A surface that mixes hydrocarbon side chains with charges and loop backbone poses a chemical problem: covering hydrocarbon is favorable, but polar groups stripped of water need new partners. The target here, a DUF4258 domain-containing protein from Methanosarcinales, presented such a surface.

The target sequence was: MNIKQEINLRLNNLKHTIHALKEEASDGITAEQLENALKSGFEVIEEYTDDPRGISCMVLCSIAGKPVHVVCAPHEDALIIITVYIPDASKWTDNYKKRK

The starting design, a three-helix minibinder of 93 residues, was: QRERERARREFEEALRRVKEEMFELVEALAKLRAKIIRRGNEALEALMRVFIRYLEKAEERLDRARSAEELRRLLSEVRQGFQAFKEIARALQ

A model of the two together, with the target as the first chain:
Amino acid sequence: MNIKQEINLRLNNLKHTIHALKEEASDGITAEQLENALKSGFEVIEEYTDDPRGISCMVLCSIAGKPVHVVCAPHEDALIIITVYIPDASKWTDNYKKRK
Amino acid sequence: QRERERARREFEEALRRVKEEMFELVEALAKLRAKIIRRGNEALEALMRVFIRYLEKAEERLDRARSAEELRRLLSEVRQGFQAFKEIARALQ
């Protein structure tokens, strides 16, 4: 599976988990900002194959000049947004692409 | 054996339905939140955070449900809570 291609196919149909919505609200990120950021460009920085529902991944994108990590999974015709956060610079290197 | 299989299928169908409706509700909340933020209403933003916390707890109950009846009751409660939230939100605008 080419996870980046699967994400690109689903960028017009994001569906948020309750956890993701809570994190978006805490960080002041709207669903529209997230959709626009992903459409403007993202990089897959980690892939997770342990999920019984299929592959999920973490992508890096930018919102208002800030780095944002998005954990998401393609599922049916949607992109499920599982977790969204602004990464802690003390825990990430390589411009927020690699764990320290 | 056949009755256990039927009960399992009924539970799985109820679970699928509840999950689908929860996703639809969350999508409606995301759209409503965008409108709330554009207006800059701090009280309404605070109400939204409280309701999101409520839904997080409801999801924990969904994960612990052991029967189709529990799932249907949970969904009914969440629907009523969302209606109440919308009424309060309307009054705050």

All structures and binding effects described here were computed, not measured. Mutations were always made in the current lead, the best binder so far. Initially this was the starting design, which had no reliable placement on the target, so its residues had no assignable contacts.

The first variant changed leucine 29 and alanine 34 to glutamine in helix 1, and glutamates 56 and 59 to lysine in helix 2. These mutations left a weaker predicted binder. Two charges had been reversed, but the placement stayed uncertain and no contact explained the loss.

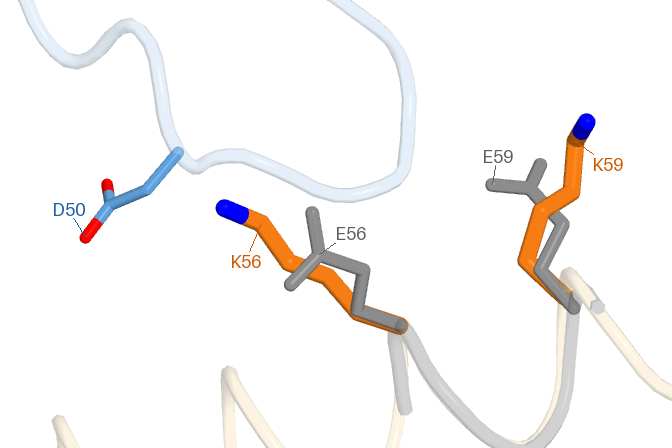
Glutamates 56 and 59 to lysine near target Asp50, with the old binder laid onto the new pose; old side chains are gray, new ones orange and target residues blue. These views use one predicted model apiece and draw its polar contacts as dashes; only those that persist from model to model count as bonds in the text.

Leucine 55 to glutamate, in helix 2, seemed to hurt predicted binding. No dependable interface emerged, though a charge in place of hydrocarbon may have disturbed nonpolar packing.

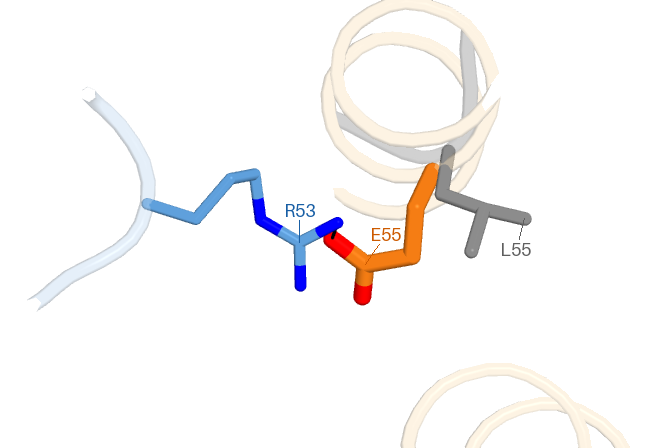
Leucine 55 to glutamate near target Arg53, with the old binder laid onto the new pose.

Another variant combined valine 26 to methionine, alanine 34 to histidine, glutamate 56 to tryptophan and glutamate 59 to valine. It was predicted to bind less strongly than the current lead. Extra nonpolar surface did not settle the binder into place.

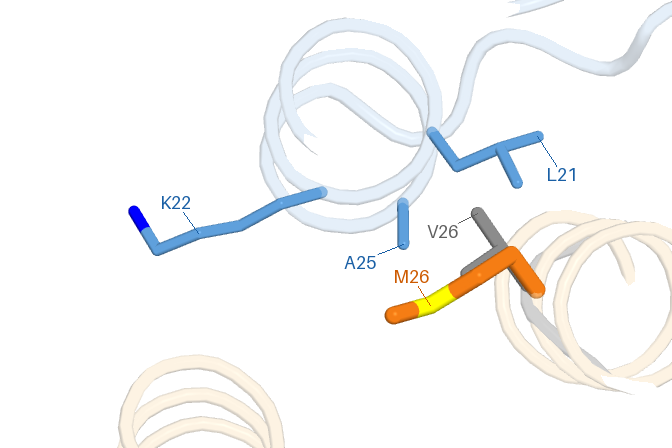
Valine 26 to methionine near target Leu21, Lys22 and Ala25, with the old binder laid onto the new pose.

Leucine 29 and arginine 33 to lysine, isoleucine 52 to leucine and glutamate 59 to serine together left the binder weaker in the calculation. Without a trustworthy complex, no single mutation could be blamed.

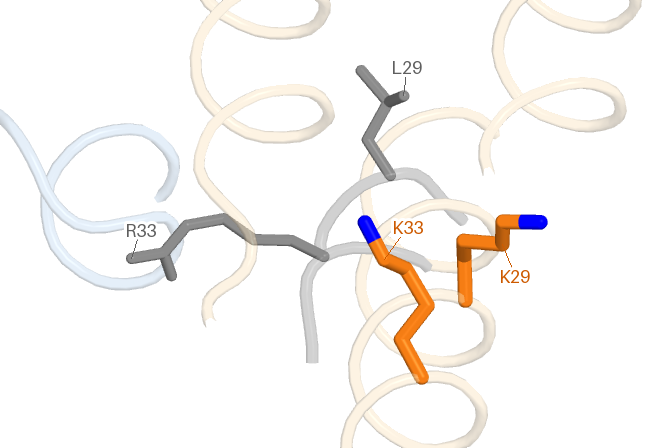
Arginine 33 and leucine 29 to lysine, with the old binder laid onto the new pose.

Glutamate 56 to lysine, tested alone, appeared to harm modelled binding. This suggested that the position preferred an acid to a base, although no partner could be identified.

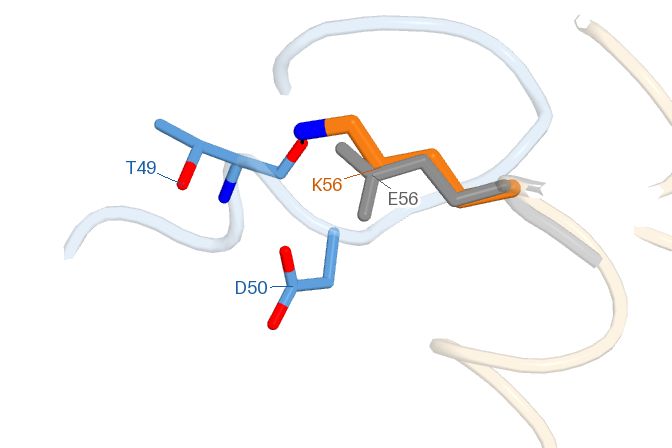
Glutamate 56 to lysine near target Thr49 and Asp50, with the old binder laid onto the new pose.

Valine 26 to isoleucine with isoleucine 52 to valine added a carbon to helix 1 and removed one from helix 2. This variant was expected to bind more weakly than the current lead. Its position was too uncertain to reveal why.

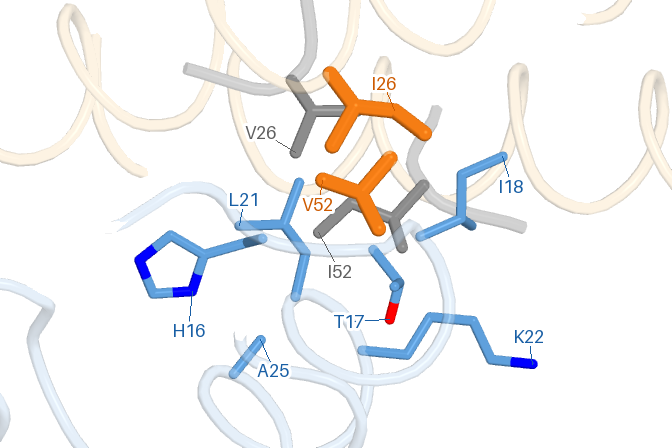
Valine 26 to isoleucine and isoleucine 52 to valine near target His16, Ile18, Leu21 and Lys22.

Leucine 29 to tyrosine left a poorer predicted binder. The larger aromatic side chain brought no defined interface, and the cause remained unclear.

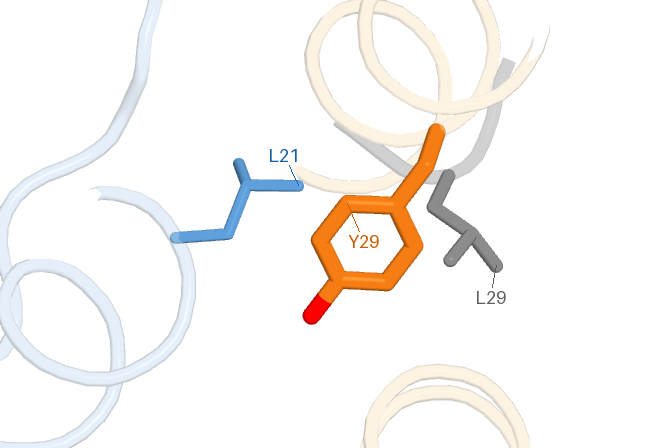
Leucine 29 to tyrosine near target Leu21.

Isoleucine 52 to leucine, now on its own, seemed to help computed binding and gave a new lead. The binder took a definite position, with Leu52 against Leu21 and Lys22 on a target helix. Since the two side chains are isomers, the gain probably came from shape or from leucine's greater preference for helices.

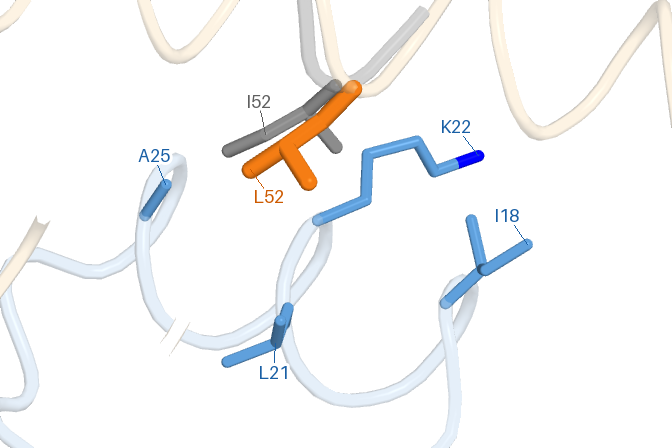
Isoleucine 52 to leucine near target Ile18, Leu21, Lys22 and Ala25.

Next came glutamate 27 to aspartate, alanine 30 to arginine, arginine 49 to glutamate and glutamate 59 to proline. Binder Glu27 had formed a salt bridge with target Lys15, while the other three had touched target Leu21, Ala25 and Ile18, respectively. The variant was predicted to bind far less strongly than the current lead, and its placement became uncertain. Proline may have disrupted helix 2, or arginine crowded the interface.

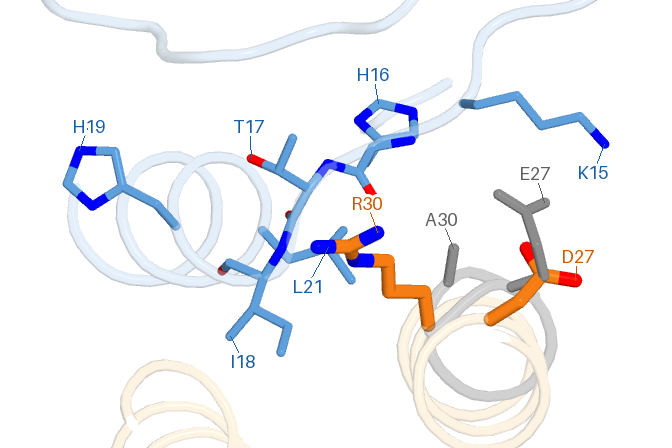
Alanine 30 to arginine and glutamate 27 to aspartate near target Lys15, His16 and Leu21, with the variant laid onto the earlier pose.

Arginine 49 to phenylalanine and glutamate 59 to histidine replaced the side chains resting on target Ala25 and Ile18. The pair left a much weaker predicted binder, again without a settled position. A rigid ring may have fitted poorly where a flexible chain had served, but neither mutation was isolated.

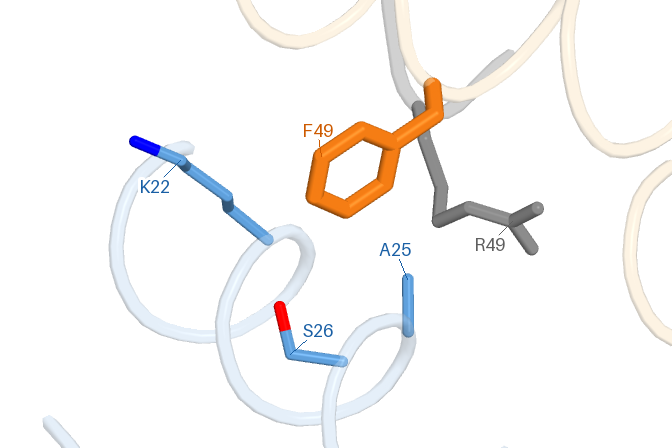
Arginine 49 to phenylalanine near target Lys22, Ala25 and Ser26.

The following variant combined glutamate 27 to alanine, arginine 33 to asparagine, leucine 52 back to isoleucine and alanine 84 to glycine. In the lead, Glu27 paired with target Lys15, and Arg33 touched target Ala25 while hydrogen bonding to the backbone of target Ile29. Binder Leu52 lay against target Leu21 and Lys22, whereas Ala84, in helix 3, had no lasting contact. The combination seemed to help predicted binding greatly, and all four mutations were carried forward.

Binder Asn33 and Ile52 kept their predecessors' contacts, while Ala27 and Gly84 held none. Elsewhere, binder Phe23 and Val26 gained packing against target His16, and Val26 also reached target Leu21. Binder Glu56 lost a hydrogen bond to target His19 and its packing against target Lys22. Shorter side chains may have let helix 1 settle more snugly, outweighing the lost salt bridge, but the credit belonged to the set.

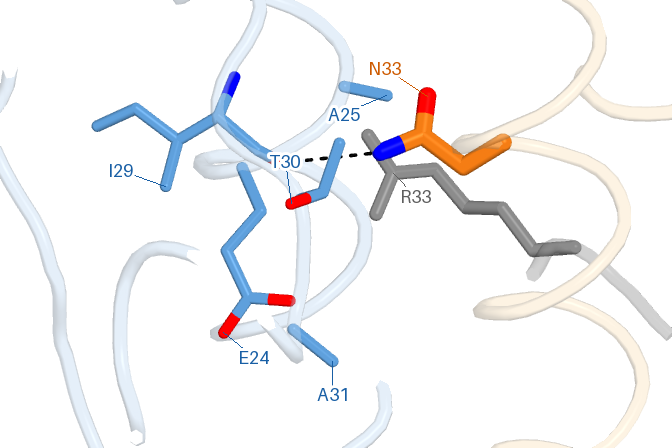
Arginine 33 to asparagine near target Glu24, Ala25, Ile29 and Thr30.

Leucine 25 to isoleucine altered a helix 1 residue with no persistent target contact. It left a stronger predicted binder and was kept. The isoleucine made no steady contact either, so the interface did not explain the gain.

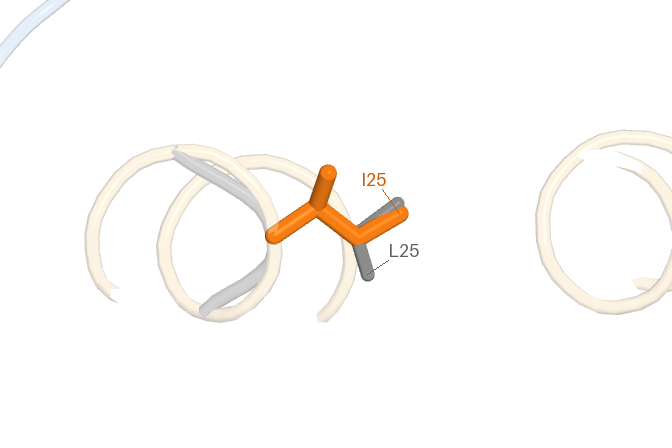
Leucine 25 to isoleucine, with no target residue close enough to draw.

Alanine 30 to asparagine was then paired with arginine 49 to phenylalanine. The alanine had only grazed target Leu21 and Ala31, and the arginine by now had no stable partner. The pair appeared to improve computed binding, and this variant became the current lead. Binder Asn30 met target His16 and Ala31 and hydrogen bonded to target Glu24. Binder Phe49 covered target Ala25, although binder Ile37 lost contact with target Thr30.

An amide can donate a hydrogen bond to a carboxylate, and a ring can bury a methyl group, so either mutation could have helped. The earlier loss with Phe49 probably reflected the accompanying histidine or the different background.

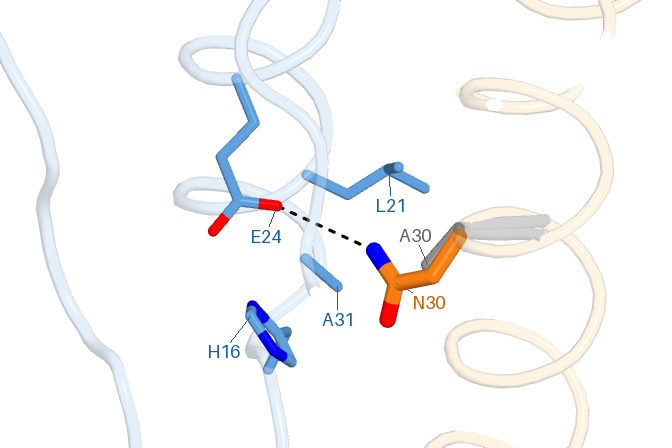
Alanine 30 to asparagine near target His16, Leu21, Glu24 and Ala31.

Leucine 29 to methionine changed a side chain lying against target Leu21. The variant was predicted to bind about as strongly as the current lead, which was retained. Methionine kept the contact, suggesting that either medium-sized nonpolar chain could serve.

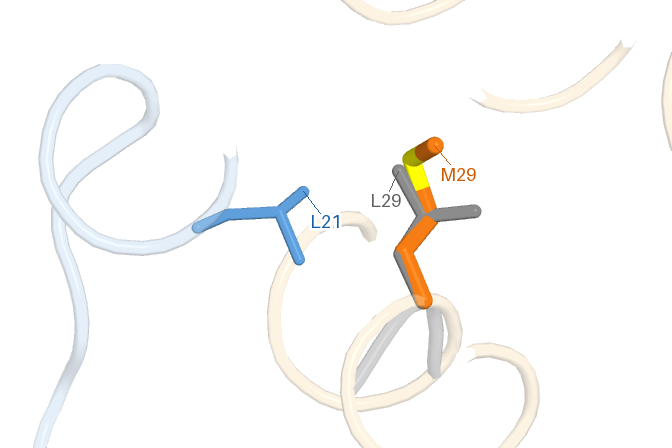
Leucine 29 to methionine near target Leu21.

Isoleucine 52 to alanine shortened the side chain against target Leu21 and Lys22. It left a far weaker predicted binder that could no longer be placed reliably. Removing three carbons probably opened a gap in the hydrophobic center of the interface.

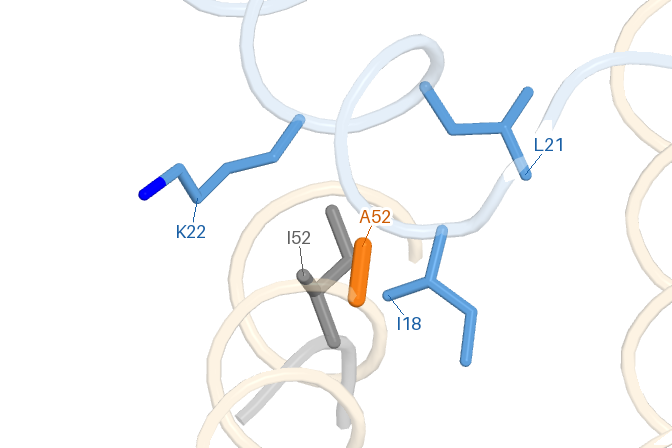
Isoleucine 52 to alanine near target Ile18, Leu21 and Lys22.

Asparagine 33 to tyrosine came with glutamate 56 to glutamine. The asparagine had touched target Ala25 and hydrogen bonded to the target's Ile29 backbone, and the glutamate had formed a salt bridge with target Lys22. The pair seemed to hurt modelled binding and was dropped. Binder Tyr33 lay against target Ala25 and Gly28, bonding to the Ala25 backbone instead. Binder Gln56 only brushed target Ile18 and Lys22, and binder Ala34 lost contact with target Thr30. Either the missing charge pair or the altered grip on the loop could have been responsible.

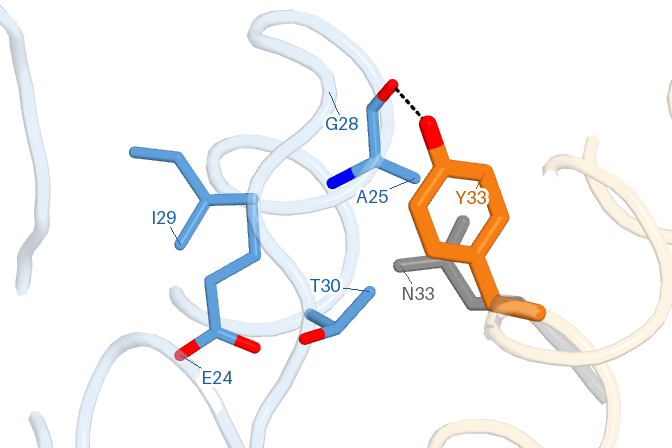
Asparagine 33 to tyrosine near target Ala25, Gly28, Ile29 and Thr30.

The best design overall differed from the start by carrying Ile25, Ala27, Asn30, Asn33, Phe49 and Gly84. Its sequence was: QRERERARREFEEALRRVKEEMFEIVAALNKLNAKIIRRGNEALEALMFVFIRYLEKAEERLDRARSAEELRRLLSEVRQGFQGFKEIARALQ

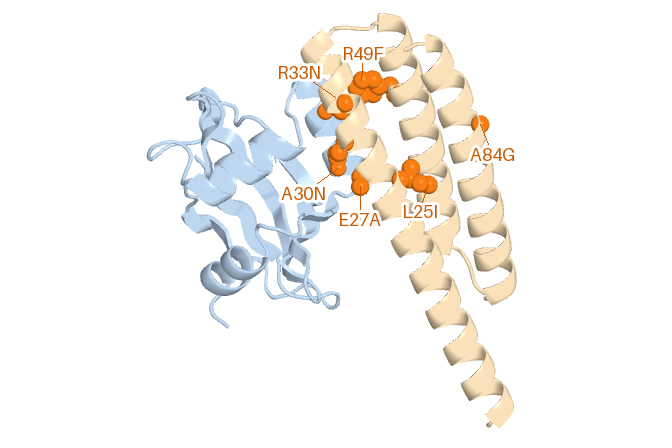
The final complex, with the target pale blue, the binder pale orange and side chains that differ from the start as orange spheres.

The predictions favored a binder whose first two helices covered the target's Ile18, Leu21 and Ala25 with nonpolar side chains. Binder position 52 gave the clearest evidence, calling for a bulky aliphatic residue such as isoleucine or leucine. Around it lay binder Val26, Phe49, Leu55 and either leucine or methionine at 29. At the edges, binder Phe23 met target Lys15, His16 and Ile80, while binder Ala34 and Ile37 met the target's loop from Gly28 to Thr30.

The favored polar groups had specific target partners: binder Asn30 had Glu24, binder Asn33 the Ile29 backbone, and binder Glu56 had Lys22. A salt bridge to target Lys15 appeared dispensable. Single mutations argued against alanine at binder position 52 and, in the starting design, against tyrosine at 29, glutamate at 55 and lysine at 56. Combined mutations argued, less decisively, against tyrosine at 33 and against replacing binder Glu59, which rested on target Ile18.